The target is an LGFP repeat-containing protein from Rhodococcus, possibly a single domain of it. The binder, a nanobody, is modeled against a site formed by loops rich in aromatic residues and prolines.

Target sequence: MGTVTAAAAPAPGPVHVQAADCKGYWPSPYQVCGEIKDLYDSLGGPSSSLSFPKGNEVTNPDGSKRQEFLGGAIVWTAATGAYVE

Starting nanobody: QLQLVESGGGLVQPGGSLRLSCEASGFTFIPDIMGWYRQAPGKQRELVAFILIGGSTEYADSVKGRFTISRDNAKNTVYLQMNSLRPEDTAIYYCAMALNYYGREDIYWGKGTPVTVSS

Here is the predicted structure of the unmutated complex.
Amino acid sequence: MGTVTAAAAPAPGPVHVQAADCKGYWPSPYQVCGEIKDLYDSLGGPSSSLSFPKGNEVTNPDGSKRQEFLGGAIVWTAATGAYVE
Amino acid sequence: QLQLVESGGGLVQPGGSLRLSCEASGFTFIPDIMGWYRQAPGKQRELVAFILIGGSTEYADSVKGRFTISRDNAKNTVYLQMNSLRPEDTAIYYCAMALNYYGREDIYWGKGTPVTVSS
């Protein structure tokens, strides 16, 4: 009878991020989360023309979100979803 | 056997300069990412600068304009030129390299080279 103990504790990654699925892209200290992450990864992430994140995601007063990368930016709105600016 | 060996650290007065070097030995590839991190006593390890295989660079705001990262792909070596050093730059400096930019577990770290900026 085996007892499963290997995965009892959560992985140390984005363990404190409750609302969105976030991913780090070492060596950048910033994370990319949610639908912006999904678009970014679909483009090839750091290998894309956007390169590495330049900052964390910013939520604007109207609820839209923007994240800067070394090669550009991704914007998200409820109406459009994520797109490269 | 894959090893990263840092050199060039030491004691320097404020306003001084140091040049750190880090050579990868045992690598049969050119790492996509080379970089420098530092850790001061009682603080978290933080990014100082990184350089991509294509030459693009990024710096922490605290060192921008004072530090310059460069790489020599033929020698699998990364350099950090540190000018206008300040006491707050005192830390152990770690070289890091990764095979690819996807953030896989293949990140290699050096043992660190101490840098002390003190009068």
């Amino acid at each position: 009878m085996g007892t499963v103990t290997a995965a009892a504790a959560p992985a140390p990654g984005p363990v404190h991020v409750q609302a969105a699925d976030c991913k780090g892209y070492w060596p950048s200290p910033y994370q990319v989360c949610g639908e912006i992450k999904d678009l970014y990864d679909s483009l090839g992430g750091p290998s894309s023309s956007l390169s590495f994140p330049k900052g964390n995601e910013v939520t604007n007063p109207d609820g839209s979100k923007r994240q800067e990368f070394l090669g550009g930016a991704i914007v998200w709105t409820a109406a459009t979803g994520a797109y490269v600016e | 056997q894959l090893q990263l060996v840092e050199s060039g650290g030491g004691l320097v007065q404020p306003g001084g300069s140091l040049r750190l070097s880090c050579e990868a030995s045992g690598f049969t590839f050119i790492p996509d990412i080379m970089g420098w991190y530092r850790q001061a006593p009682g603080k978290q390890r933080e990014l100082v600068a990184f350089i991509l295989i294509g030459g693009s660079t990024e710096y922490a705001d605290s060192v921008k304009g004072r530090f310059t990262i460069s790489r020599d792909n033929a020698k699998n070596t990364v350099y950090l030129q540190m000018n206008s050093l300040r006491p707050e730059d005192t830390a152990i400096y770690y070289c890091a390299m990764a095979l690819n930019y996807y953030g896989r577990e293949d990140i290699y770290w050096g043992k660190g080279t101490p840098v002390t900026v003190s009068s």

Every structure here is computed rather than measured, so read each binding effect as a prediction. Numbering runs sequentially along each chain and follows no antibody scheme.

At the start, the target's Trp26 is surrounded by binder Ile33 in CDR1, Tyr37 in the framework, and Ala96, Ala98 and Ile107 in CDR3. The target's Phe52 meets binder Ile33, Phe50, Leu52 and Tyr101. Each trial alters the best design so far, called the incumbent.

Does changing binder leucine 52 to glutamate and isoleucine 107 to leucine bring about stronger binding than the incumbent's? No, binding is predicted to weaken. Leu52, in CDR2, rests against the target's Phe52, and Ile107 against its Trp26. The variant cannot be placed reliably, so its contacts are unknown. A charge beside an aromatic ring may be costly, though the altered branching at 107 could also matter.

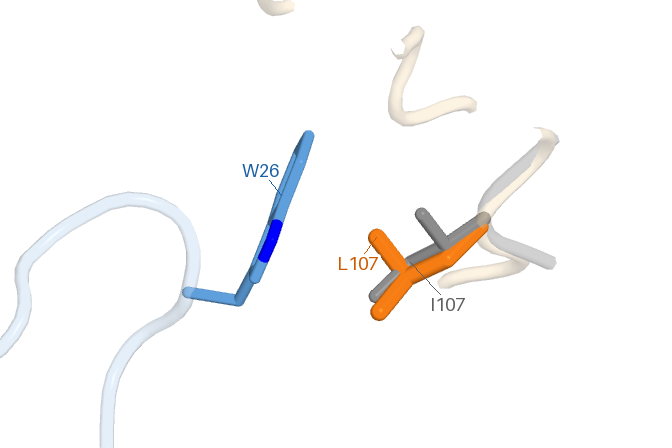
Isoleucine 107 to leucine is laid onto the earlier pose beside target Trp26, with the old side chain gray, the new one orange and the target blue. Only one of the repeated predictions is pictured each time, with dashes for its possible hydrogen bonds; some don't hold up in repeat predictions, and the text doesn't count them.

Is the variant with isoleucine 33 to threonine and phenylalanine 50 to leucine a poorer binder than the incumbent? Yes, it is predicted to be poorer. Both original residues lie against the target's Pro27 and Phe52, and Ile33 also reaches its Trp26. No dependable pose emerges. Threonine adds polarity and leucine removes a ring, so together they plausibly thin this nonpolar cover.

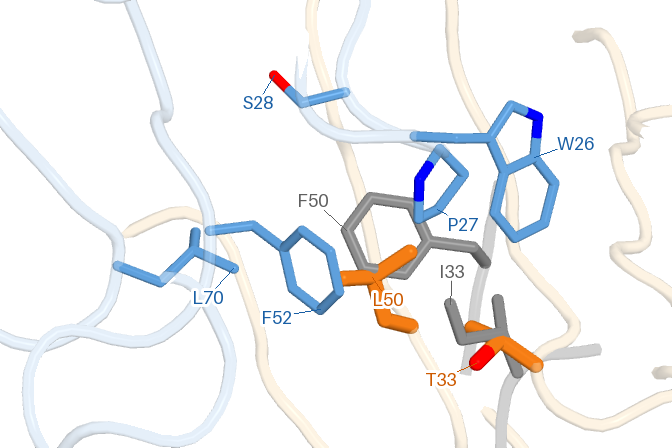
Isoleucine 33 to threonine and phenylalanine 50 to leucine appear with target Trp26, Pro27, Ser28, Phe52 and Leu70.

What is the net effect of changing alanine 98 to tyrosine and isoleucine 107 to methionine? A net loss in predicted binding. Both CDR3 positions flank the target's Trp26 in the incumbent, while the variant's placement is uncertain. Tyrosine may be too large for a space that suits a methyl group, and methionine is more flexible than isoleucine.

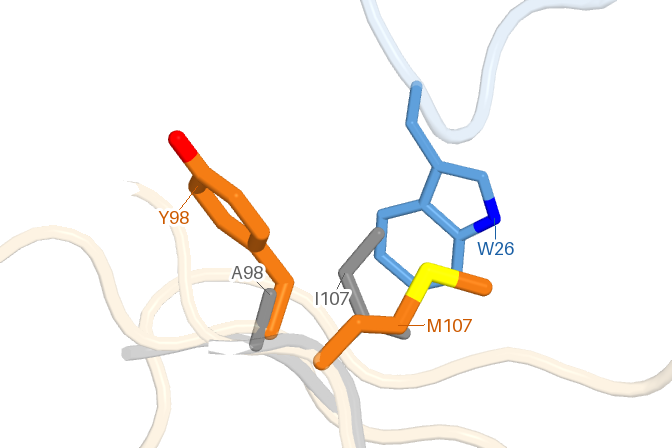
Alanine 98 to tyrosine and isoleucine 107 to methionine are laid onto the earlier pose around target Trp26.

If we change isoleucine 33 to valine and alanine 98 to glutamine, should we expect the binder to improve? No, expect a decline. Both original side chains touch the target's Trp26, and the model offers no trustworthy contacts for their replacements. Valine may leave a gap, while glutamine brings a longer, polar group toward the ring.

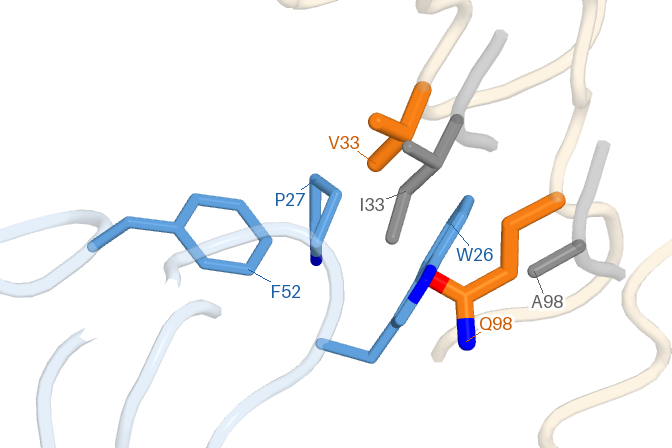
Isoleucine 33 to valine and alanine 98 to glutamine appear with target Trp26, Pro27 and Phe52.

Does changing tyrosine 101 to leucine and isoleucine 107 to threonine strengthen binding? No, modeled binding weakens. Tyr101, in CDR3, spreads across the target's Pro46, Ser47 and Phe52, while Ile107 borders its Trp26. The new arrangement is unresolved, but both replacements are smaller and probably cover less surface.

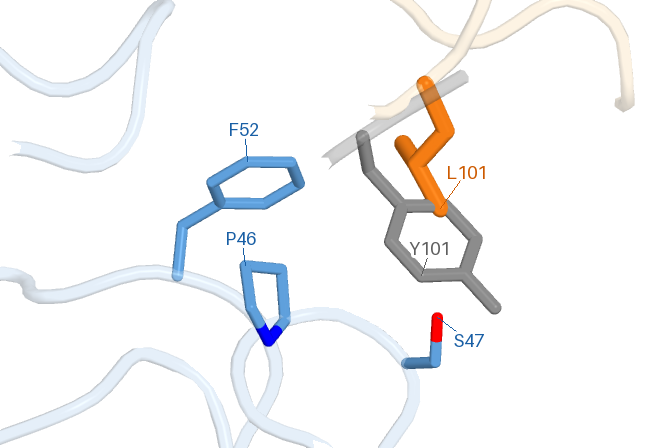
Tyrosine 101 to leucine is shown with target Pro46, Ser47 and Phe52.

Is the variant with isoleucine 33 to alanine and alanine 98 to phenylalanine a poorer binder? Yes, by prediction it is, and it has no convincing pose. The substitutions remove bulk at one position beside the target's Trp26 and add it at another. A ring at 98 seemingly cannot replace Ile33, which also reaches target Pro27 and Phe52.

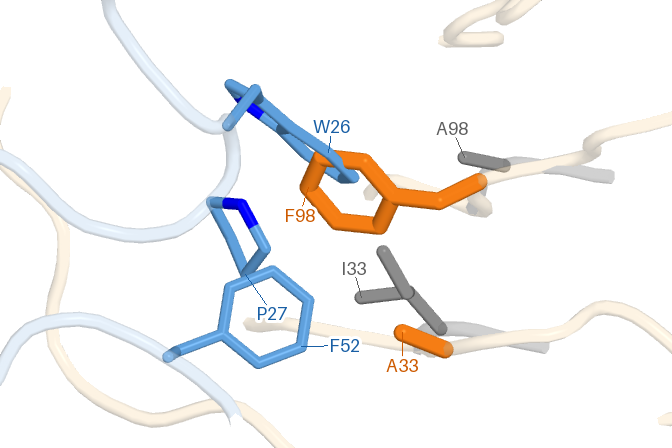
Isoleucine 33 to alanine and alanine 98 to phenylalanine are laid onto the earlier pose with target Trp26, Pro27 and Phe52.

What is the net effect of changing phenylalanine 50 to asparagine and isoleucine 107 to leucine? A computed loss in binding, so the starting design remains the incumbent. Phe50, in CDR2, presents a broad nonpolar face to the target's Pro27 and Phe52, which a small amide is unlikely to match. The new contacts are unknown, and the substitution beside target Trp26 may contribute.

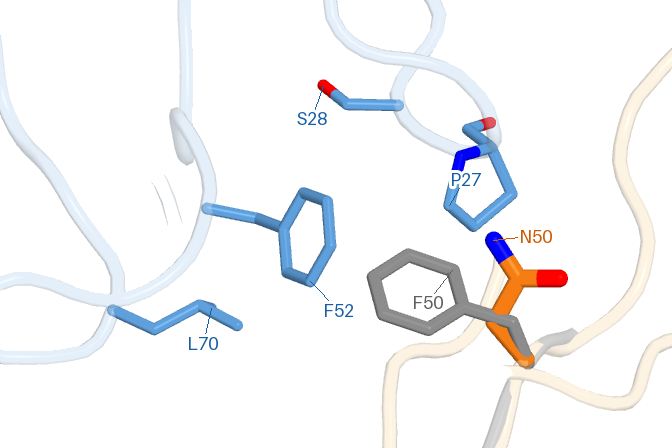
Phenylalanine 50 to asparagine is laid onto the earlier pose with target Pro27, Ser28, Phe52 and Leu70.

If we change glutamate 58 to tyrosine and methionine 97 to alanine, should we expect improvement? Yes, a large improvement is expected, and both substitutions pass into the new incumbent. Glu58, in CDR2, leans on the target's Leu70. Tyrosine instead lies against target Tyr30 and Lys54 and forms a hydrogen bond with that Tyr30. The binder's framework Leu47 also gains contact with target Pro29. Position 97 only grazes target Trp26 before and after. The broader interface near 58 is therefore the likelier explanation, although this trial does not separate the substitutions.

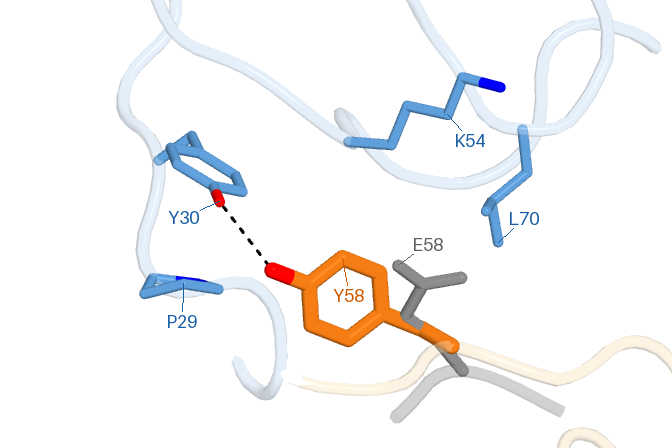
Glutamate 58 to tyrosine is shown with target Pro29, Tyr30, Lys54 and Leu70.

Does changing threonine 57 to serine and isoleucine 107 to methionine give stronger binding than this incumbent's? No, predicted binding weakens sharply, and the pose becomes uncertain. Thr57, in CDR2, only brushes the target's Leu70, whereas Ile107 sits against its Trp26. That points toward the loss of isoleucine's particular shape, without excluding an effect of serine on its loop.

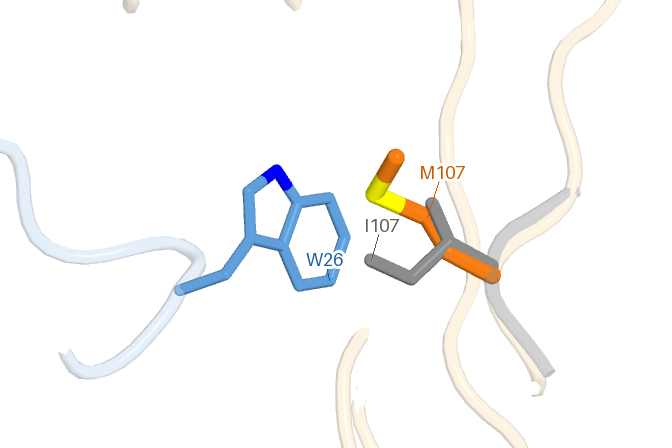
Isoleucine 107 to methionine is laid onto the earlier pose beside target Trp26.

Is the variant with tyrosine 58 to arginine and tyrosine 101 to phenylalanine a poorer binder? Yes, it is predicted to be far poorer. It cannot be positioned with confidence, but arginine would bring a positive charge to where Tyr58 meets the target's Lys54, inviting repulsion. Phenylalanine keeps the ring that contacts target Pro46, Ser47 and Phe52, although the missing hydroxyl could still matter.

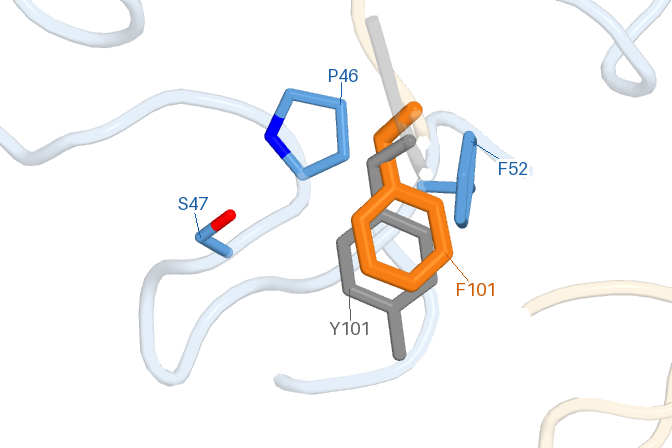
Tyrosine 101 to phenylalanine is laid onto the earlier pose with target Pro46, Ser47 and Phe52.

What is the net effect of changing tyrosine 58 to asparagine and alanine 98 to serine? A large loss in predicted binding. No reliable complex results. Asparagine probably cannot reproduce tyrosine's packing against the target's Tyr30 and Lys54, and serine adds a hydroxyl where a plain methyl group meets its Trp26.

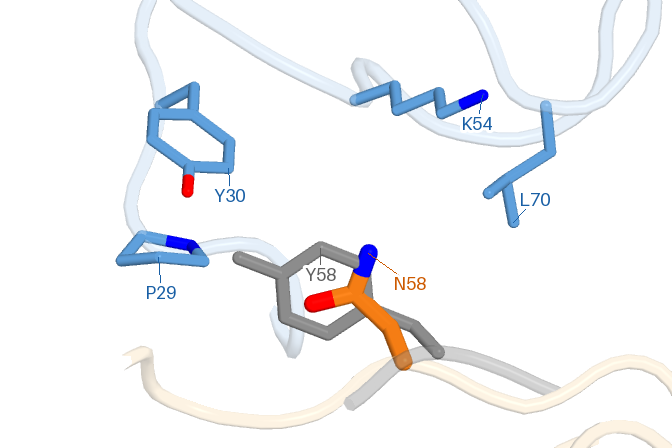
Tyrosine 58 to asparagine is shown with target Pro29, Tyr30, Lys54 and Leu70.

If we change threonine 57 to isoleucine and tyrosine 102 to leucine, should we expect improvement? No, expect no meaningful change, and the incumbent stays. Position 57 skims the target's Leu70 with either residue. In the incumbent, Tyr102 of CDR3 touches target Pro46 and hydrogen-bonds to the backbone of target Gly44, whereas leucine makes no lasting contact. Losing these interactions at no evident cost suggests that they contribute little.

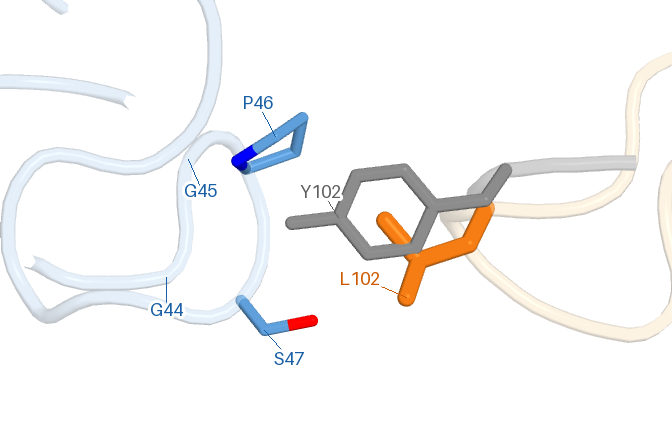
Tyrosine 102 to leucine is shown with target Gly44, Gly45, Pro46 and Ser47.

Does changing tyrosine 58 to glutamine and tyrosine 102 to glutamine bring about stronger binding? No, computed binding weakens greatly. Gln58 hydrogen-bonds to the backbone of the target's Pro53 but gives up the contacts with its Tyr30 and Lys54. Gln102 has no steady partner on the target. Since removing Tyr102 appears tolerable in the previous trial, the likely cost is at 58, where the new hydrogen bond seems not to repay the lost packing.

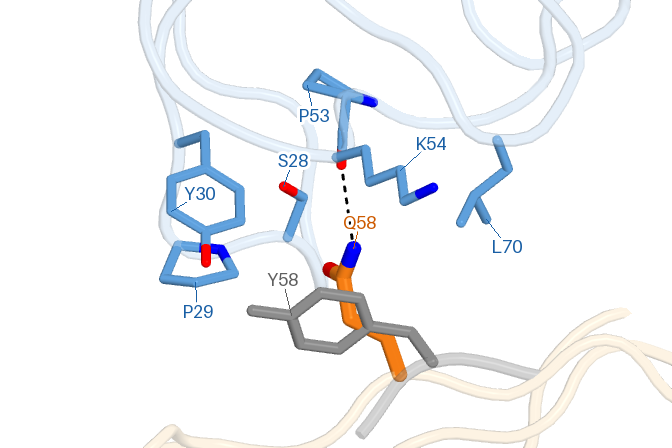
Tyrosine 58 to glutamine is shown with target Ser28, Pro29, Tyr30, Pro53, Lys54 and Leu70.

Is the variant with isoleucine 33 to alanine and isoleucine 107 to threonine a poorer binder? Yes, the prediction is for a much poorer one. Both isoleucines press against the target's Trp26, and Ile33 also meets its Pro27 and Phe52. The variant's contacts cannot be established, but the two smaller side chains probably strip nonpolar surface from around the tryptophan.

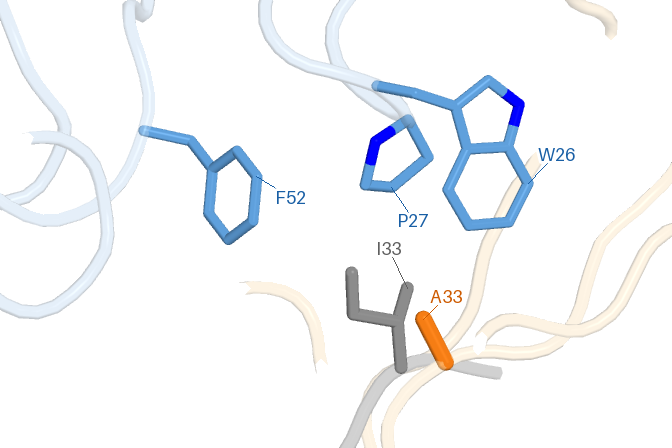
Isoleucine 33 to alanine is shown with target Trp26, Pro27 and Phe52.

What is the net effect of changing tyrosine 58 to leucine and tyrosine 102 to glutamine? A net gain in predicted binding, and the variant becomes the incumbent with both substitutions. Leu58 loses the hydrogen bond to the target's Tyr30 but nestles among its Tyr30, Lys54 and Leu70. Binder Phe50 gains contact with target Ser28, while Gln102 again holds nothing steadily. This variant differs from the double glutamine variant only at 58, which isolates leucine's advantage over glutamine. Nonpolar fit appears to count for more here than hydrogen bonding, and even lysine offers a hydrocarbon stem to rest against.

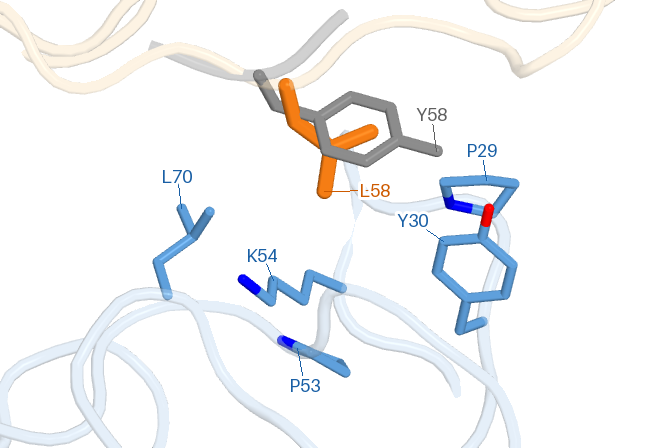
Tyrosine 58 to leucine is shown with target Pro29, Tyr30, Pro53, Lys54 and Leu70.

If we change leucine 58 to glutamine and alanine 96 to leucine, should we expect improvement? No, expect a steep decline, with no dependable pose to inspect. Glutamine puts a polar group where leucine fits among the target's Tyr30, Lys54 and Leu70. Ala96 already touches target Trp26, so a leucine there may crowd the ring. Either substitution could account for the loss.

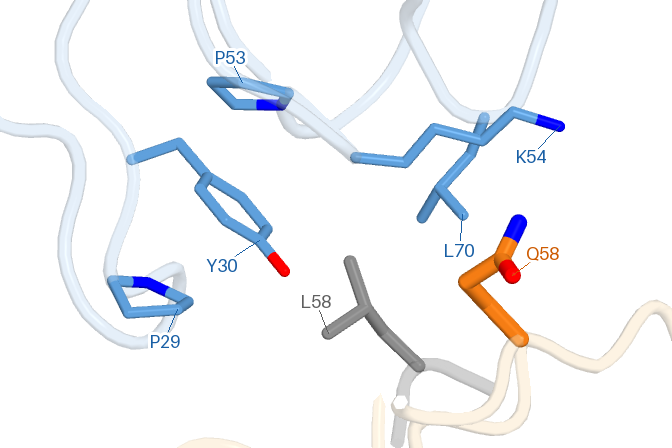
Leucine 58 to glutamine is shown with target Pro29, Tyr30, Pro53, Lys54 and Leu70.

The best design overall differs from the start by glutamate 58 to leucine, methionine 97 to alanine and tyrosine 102 to glutamine. It is predicted to bind far better than the starting nanobody, and its interface is modeled with moderate confidence.

Final nanobody: QLQLVESGGGLVQPGGSLRLSCEASGFTFIPDIMGWYRQAPGKQRELVAFILIGGSTLYADSVKGRFTISRDNAKNTVYLQMNSLRPEDTAIYYCAAALNYQGREDIYWGKGTPVTVSS

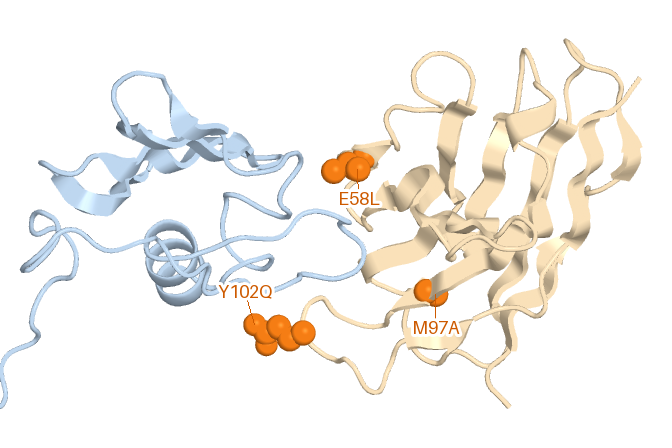
The whole final complex is shown with the target pale blue, the binder pale orange and the side chains that differ from the start as orange spheres.

The predictions favor a close, largely nonpolar fit around the target's Trp26, Pro27 and Phe52. On the binder, that means isoleucine at 33 and 107, small alanines at 96 and 98, phenylalanine at 50, leucine at 52 and tyrosine at 101. Framework Tyr37, never varied, adds hydrogen bonds to target Trp26 and the backbone of target Pro27. At binder position 58, the models prefer a side chain that packs against target Tyr30 and Lys54, as tyrosine and leucine do, with leucine also reaching target Leu70. Binder position 102 appears tolerant of change.

The predictions argue against charges or amides at 58, extra bulk at 96 or 98, and smaller or more polar residues in the nonpolar core. Even conservative substitutions in that core occur only in poorer variants, although the substitutions come in pairs, so the cost of each one alone remains an inference.